Nanobody variants against a peptidylprolyl isomerase

The nanobody covers a pocket on a peptidylprolyl isomerase, lined with aromatic and aliphatic side chains. Two arginines stand on one part of the rim, and a loop carrying lysine, glycine and proline forms another.

Target sequence: MSLQVEVTQQGNGGREAKAGDSVSVHYRGTLASNGEKFDASYDRGRPLSFKLGAGQVIQGWDQGIKGMVVGEKRKLTIPPSLGYGDQKVGPIPAGSTLIFETELMAIN

Starting nanobody: EVQLVESGGGLVQPGRSLTLSCAASGFAVSLYLMGWYRQAPGKQRELVAAIHGGRIPYADSVKGRFTISRDNAKNSIYLQMNSLRPEDTALYYCAAKELLRSAFYWGQGTQVTVSS

Predicted structure:
């Protein structure tokens, strides 16, 4: 099963996020199985910042955020193999498919 | 500026109890995956207990003896360790991460030594 990427809002123009960039992303994550929210950067009051393509986040994010421009929103459907696999992680059951609504807030 | 400061470790006799504390700063403990890990000499670091969203997994070796808890007002987590055994001797670490992040943030650890 592969990563599904759906652009849900066009960005503001400008350059695309590439591997090696420091990016800041707002998101809301839900379980595909029941729609239950497991995480949201909005609850913390700030986006998640990380180095893209560096393994600092789950693989589905490293793959799915590449190519975004600032202001772009994407829906990512992440199979377990690109998420947490067969491991239970906090509120996320083993073998979960994850759905993220993402917005790229900044590059560098 | 995620910081985790463990306290409460020490030397105790078998069968006794000890409470570990972890004070967090730079984030709200209610919004992160929080846990206690331990590492005995010559062994890999292993999960002891975790807490996120009402799920509280424990390592089999500590079930019934250890209890993890969270106090959101004090931005802290705790580990109540009862009926301590020599095999519980280890350096105990507080750990935290956003769910998406691959690596935990770690405290410096607090030593627990259980010895007669």

All structures and shifts in binding described here come from computation, not experiment. Residues are numbered sequentially along each chain, without an antibody numbering scheme. Each variant makes substitutions in the baseline, the best nanobody so far, and is compared with it.

1. R55L/S102D replaces Arg55 in CDR2, which lies against the like-charged target Lys88, and Ser102 in CDR3, which hydrogen-bonds to the backbone of target Gly55 and Gln56. The variant ranks worse. It cannot be placed reliably on the target, so contacts do not show which substitution is responsible.

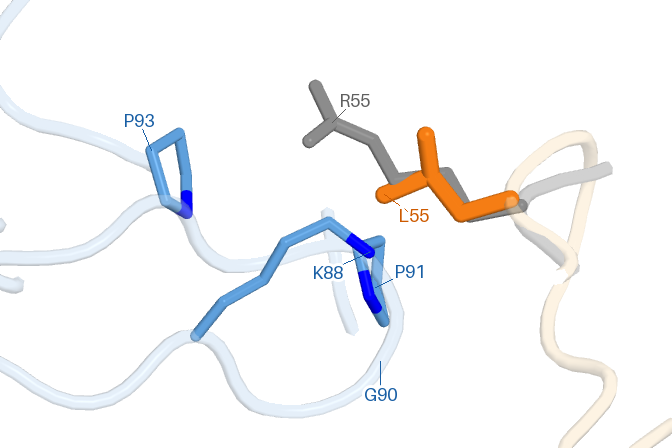
R55L laid onto the baseline pose near target Lys88, Gly90 and Pro91, with the old side chain gray, the new one orange and target residues blue. Dashes in these pictures mark polar contacts in a single prediction; the text counts only contacts that most of the models share.

2. L31D puts an acid in CDR1, where Leu31 rests on target Asp43 and Arg44. Predicted affinity is about the same. Asp31 still touches target Arg44 and adds a salt bridge to Arg46, while contacts with the target's lysine loop shift. The cost of stripping water from the charges may offset the new bridge, and the substitution is not kept.

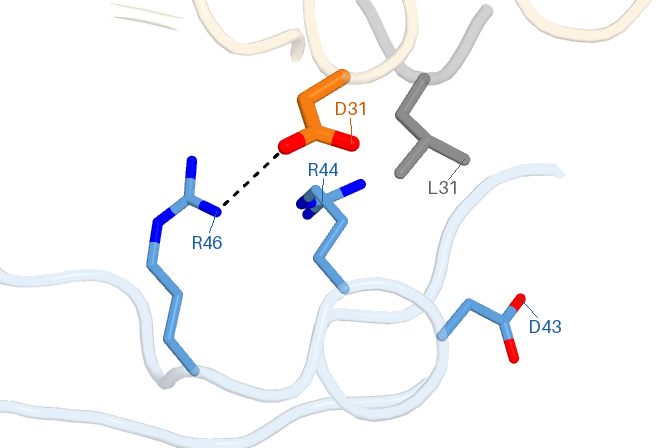
L31D beside target Asp43, Arg44 and Arg46.

3. L33N/R55Q changes Leu33 in CDR1, which only grazes target Val89 and Gly90, and Arg55, next to target Lys88. This is a poorer predicted binder. No dependable model of the complex emerges, leaving the cause open.

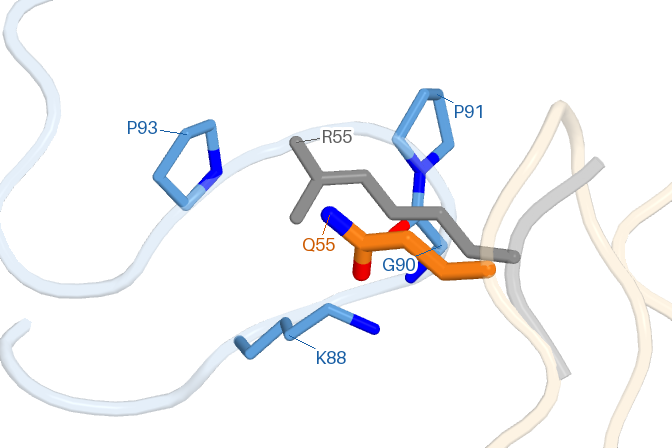
R55Q laid onto the baseline pose near target Lys88, Gly90 and Pro91.

4. L33W/E98D enlarges Leu33, at the edge of target Val89 and Gly90, and shortens Glu98 in CDR3, which leans on target Leu48. The pair is predicted to diminish binding. The bound arrangement is uncertain, so added bulk and lost reach are only possible explanations.

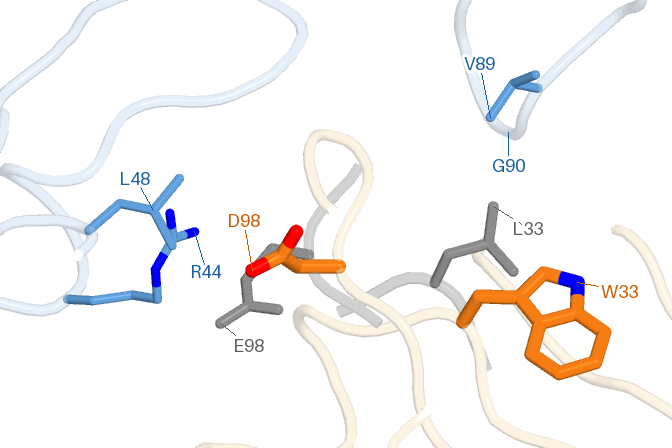
L33W and E98D with target Arg44, Leu48, Val89 and Gly90.

5. H52F exchanges the ring of His52 in CDR2, which sits against target Gly90 and Pro91. Predicted affinity increases, and this variant becomes the baseline. Phe52 touches the same two residues. Its nonpolar ring probably suits them better, since proline stacks well against aromatic faces.

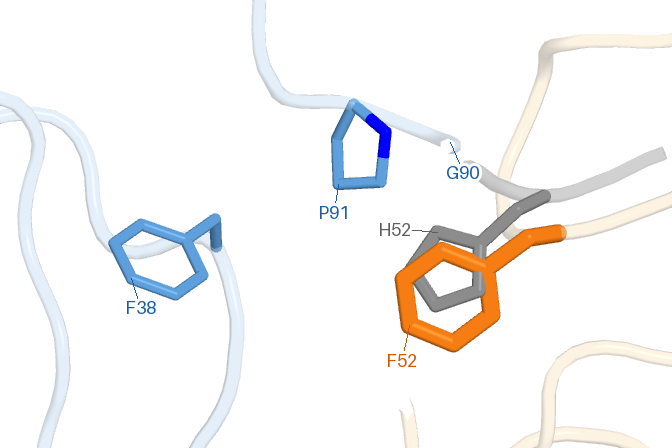
H52F with target Phe38, Gly90 and Pro91.

6. F52L trades that ring, lying on target Gly90 and Pro91, for a branched aliphatic side chain. The variant is predicted to bind worse. Its position on the target is unresolved, but the result suggests that a flat ring offers something beyond hydrophobicity in this baseline.

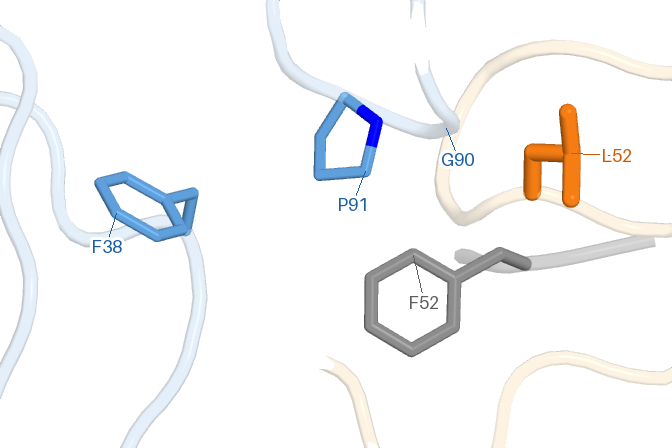
F52L laid onto the baseline pose near target Phe38, Gly90 and Pro91.

7. L31D, now alongside Phe52, again replaces the leucine touching target Asp43 and Arg44. The ranking is essentially unchanged, and Leu31 stays. Asp31 contacts target Arg44 and pairs with Arg46. Some contacts appear elsewhere, but binder Gly26 loses its hydrogen bond to target Arg46, and binder Tyr32 and Glu98 no longer rest on target Arg44. Gains and losses plausibly cancel.

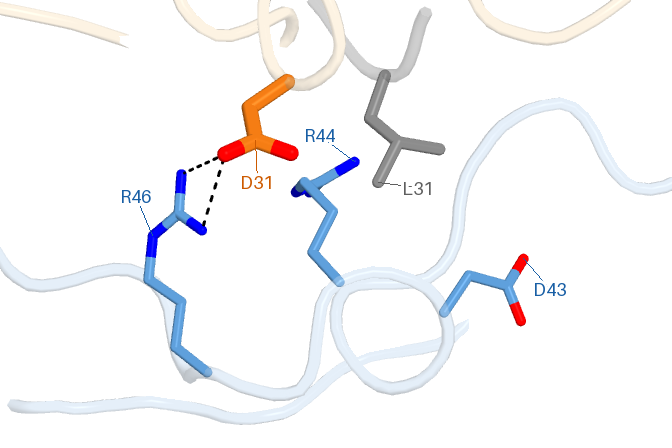
L31D with target Asp43, Arg44 and Arg46.

8. R55S/P57D alters two CDR2 residues: Arg55, which lies over target Gly90 and Pro91 close to Lys88, and Pro57, which has no lasting contact. The variant ranks better, and both substitutions carry forward. Ser55 hydrogen-bonds to the backbone of target Gly90 and touches Pro91, while Asp57 forms a salt bridge with target Lys88. Elsewhere, binder Glu98 gains a bridge to target Arg44 and two CDR1 contacts lapse. Turning repulsion into attraction near the lysine is a likely reason, though neither substitution is tested alone.

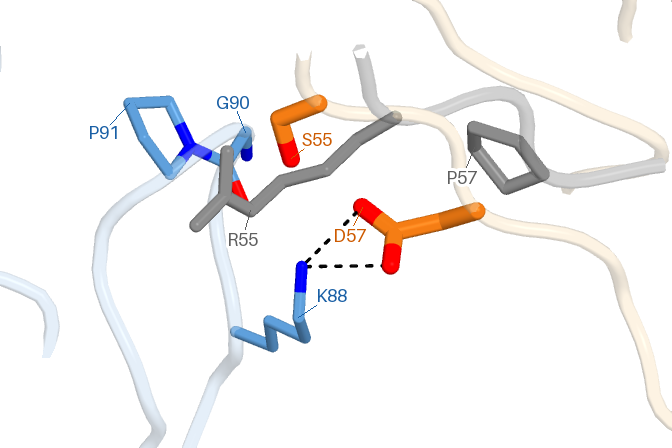
R55S and P57D against target Lys88, Gly90 and Pro91.

9. S102V replaces the CDR3 serine that hydrogen-bonds to the backbone of target Gly55 and Gln56. The substitution is predicted to boost binding and joins the baseline. Val102 gives up the bond to target Gly55, keeps the main-chain bond to Gln56 and nestles against Gln56 and Val57. Binder Leu100 also regains a main-chain bond to target Ile58. The added nonpolar contact seems to outweigh the lost hydroxyl.

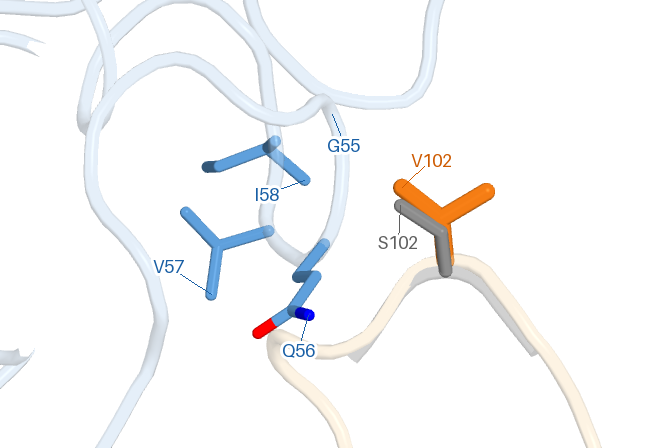
S102V beside target Gly55, Gln56, Val57 and Ile58.

10. E98D removes one methylene from Glu98, which now forms salt bridges with target Arg44 and Arg46 and touches Leu48. Predicted affinity decreases. Asp98 retains only the bridge to target Arg44. Since the charge is unchanged, the shorter reach is the likely cause.

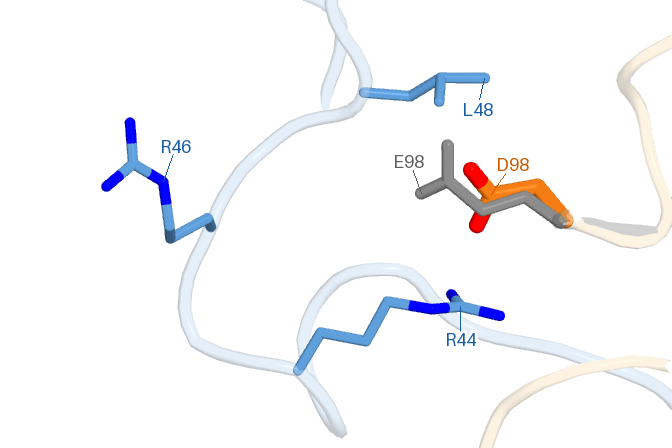
E98D with target Arg44, Arg46 and Leu48.

11. L100F changes the CDR3 leucine that sits in the pocket among target Tyr27, Leu48, Ile58, Trp61 and Phe100. The result is a far poorer predicted binder. The new ring still meets target Tyr27 and Phe100, but trades the other three, and the main-chain bond to Ile58, for Phe38, Asp39, Tyr84 and Ile92. Binder Glu98 also loses its bridge to target Arg44. The larger, rigid ring apparently cannot sit where leucine does.

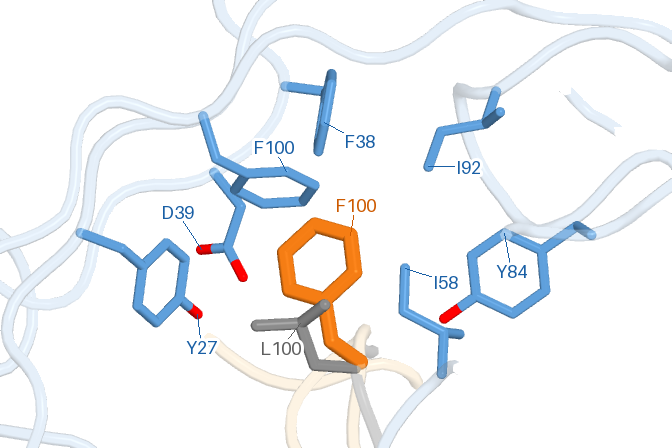
Binder L100F among target Tyr27, Phe38, Ile58, Tyr84, Ile92 and Phe100.

12. D57I/R101E replaces Asp57, the partner of target Lys88, and reverses the charge of Arg101 in CDR3, which hydrogen-bonds to the backbone of target Ser49. This variant ranks worse. Ile57 touches the lysine without a salt bridge, and Glu101 only brushes target Leu48, Gln56 and Val57. The lost bridge may be responsible, but its effect cannot be separated from the charge reversal.

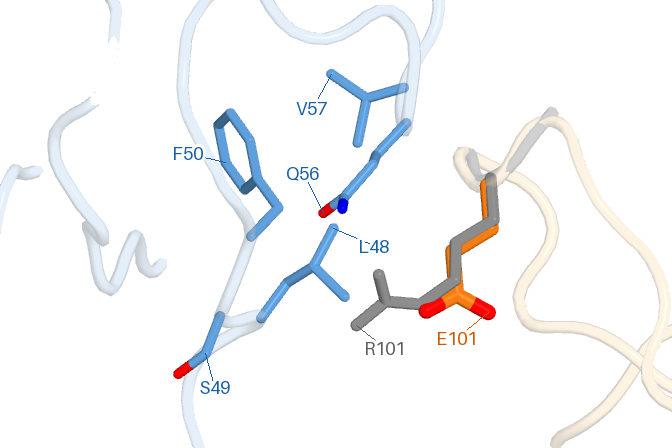
R101E near target Leu48, Ser49, Gln56 and Val57.

13. E98G removes the side chain that spans target Arg44, Arg46 and Leu48. Predicted affinity decreases sharply. Gly98 makes no persistent contact, so the loss of both charge pairing and packing probably explains the drop. Glycine may also loosen CDR3.

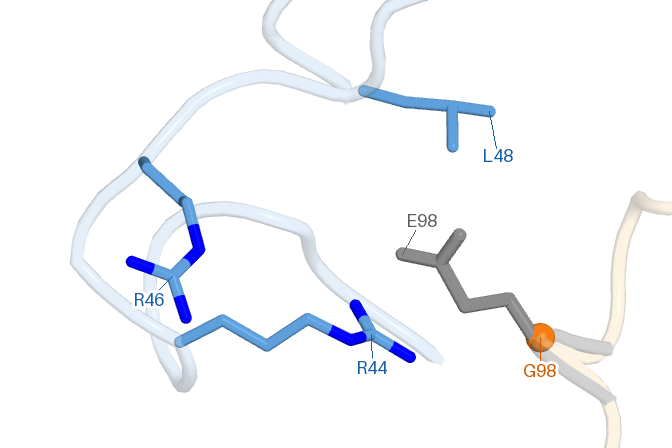
E98G with target Arg44, Arg46 and Leu48.

14. L31Y/F52L changes Leu31, resting on target Arg44, and Phe52, resting on target Pro91. Predicted binding holds about level, and the baseline stays. Both contacts survive, Tyr31 adds a hydrogen bond to the backbone of target Asp43, and binder Leu99 gains packing with target Tyr84. Given variant 6, the tyrosine may be offsetting a cost of Leu52, or the altered CDR2 may now tolerate leucine.

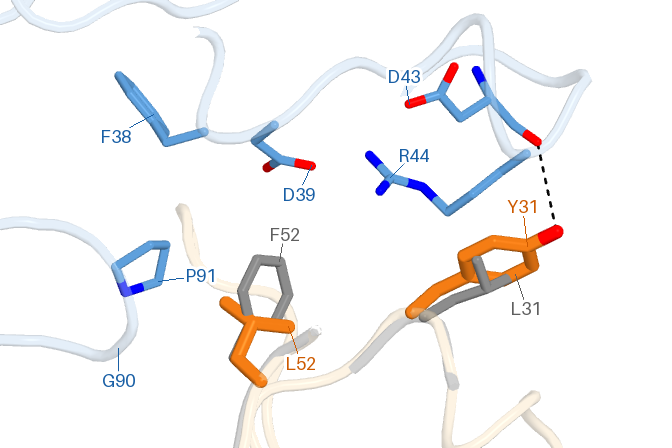
L31Y and F52L with target Asp43, Arg44, Gly90 and Pro91.

15. S55I/E98A replaces Ser55, here hydrogen-bonded to target Lys88 and the Gly90 backbone, and Glu98, paired with target Arg44 and Arg46. The variant is predicted to bind far worse. Ile55 keeps only a contact with target Pro91, and Ala98 has no stable partner. Losing the glutamate could explain much of this, as in variant 13, though the serine's lost bonds may contribute.

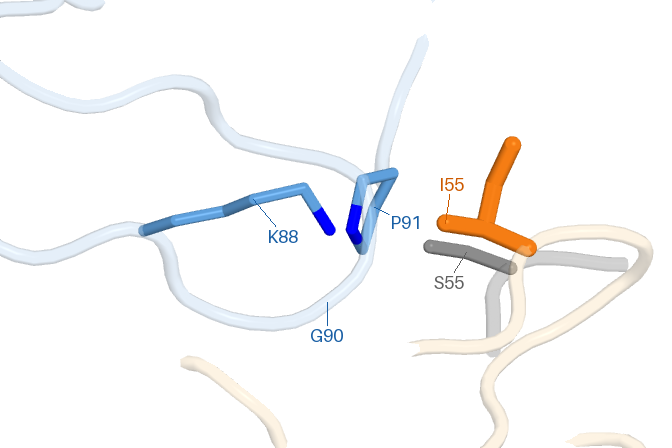
S55I against target Lys88, Gly90 and Pro91.

16. L31D/R101A replaces Leu31, on target Arg44, and trims Arg101, bonded to the backbone of target Ser49. This is a better predicted binder and becomes the baseline. Asp31 touches target Arg44 and bridges to Arg46, while Ala101 just skims target Gln56 and Val57. Binder Phe52 gains contact with target Asp39, and binder Glu98 loses its bridge to target Arg44. L31D alone is neutral in earlier baselines, so removing a positive charge near the target's arginines may matter, but R101A is not tested separately.

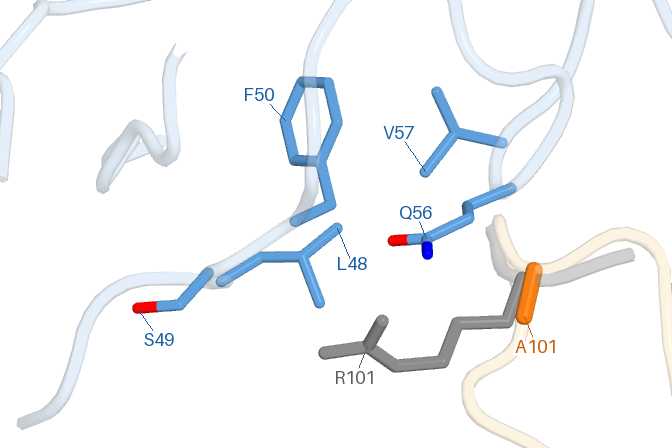
R101A near target Leu48, Ser49, Gln56 and Val57.

The best design overall is variant 16, which carries L31D/H52F/R55S/P57D/R101A/S102V. It ranks far better than the starting nanobody, and its interface is modelled with confidence.

Final nanobody: EVQLVESGGGLVQPGRSLTLSCAASGFAVSDYLMGWYRQAPGKQRELVAAIFGGSIDYADSVKGRFTISRDNAKNSIYLQMNSLRPEDTALYYCAAKELLAVAFYWGQGTQVTVSS

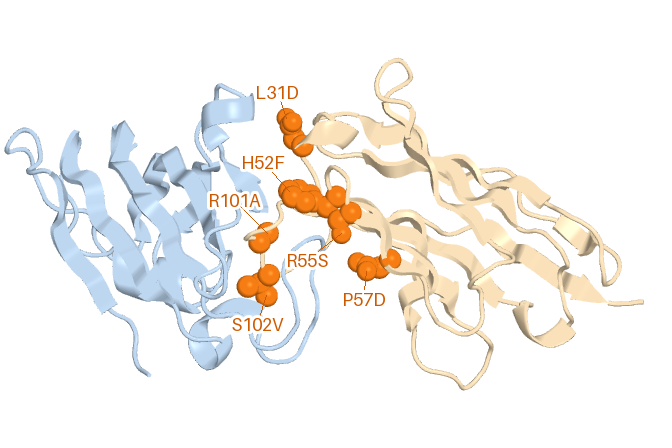
The whole final complex, with the target pale blue, the binder pale orange and the side chains that differ from the start as orange spheres.

The predictions favor an interface carried by CDR3. Binder Leu100 fills the hydrophobic pocket, Leu99 lies against target Phe38, Asp39 and Ile92, and Val102 adds a small nonpolar surface at target Gln56 and Val57. Binder position 98 does best with glutamate, which is long enough to reach target Arg46 and Leu48.

Around the rim, they favor acids facing the target's basic residues: Asp57 toward target Lys88, together with a small hydrogen-bonding Ser55, and Asp31 toward target Arg46, together with a small neutral Ala101. Phenylalanine is preferred at binder position 52, against target Pro91. The changes most to avoid are phenylalanine at binder position 100 and shortening or removing the Glu98 side chain. Acids are not favored everywhere, as the double substitutions that place one at binder position 101 or 102 both lower predicted affinity.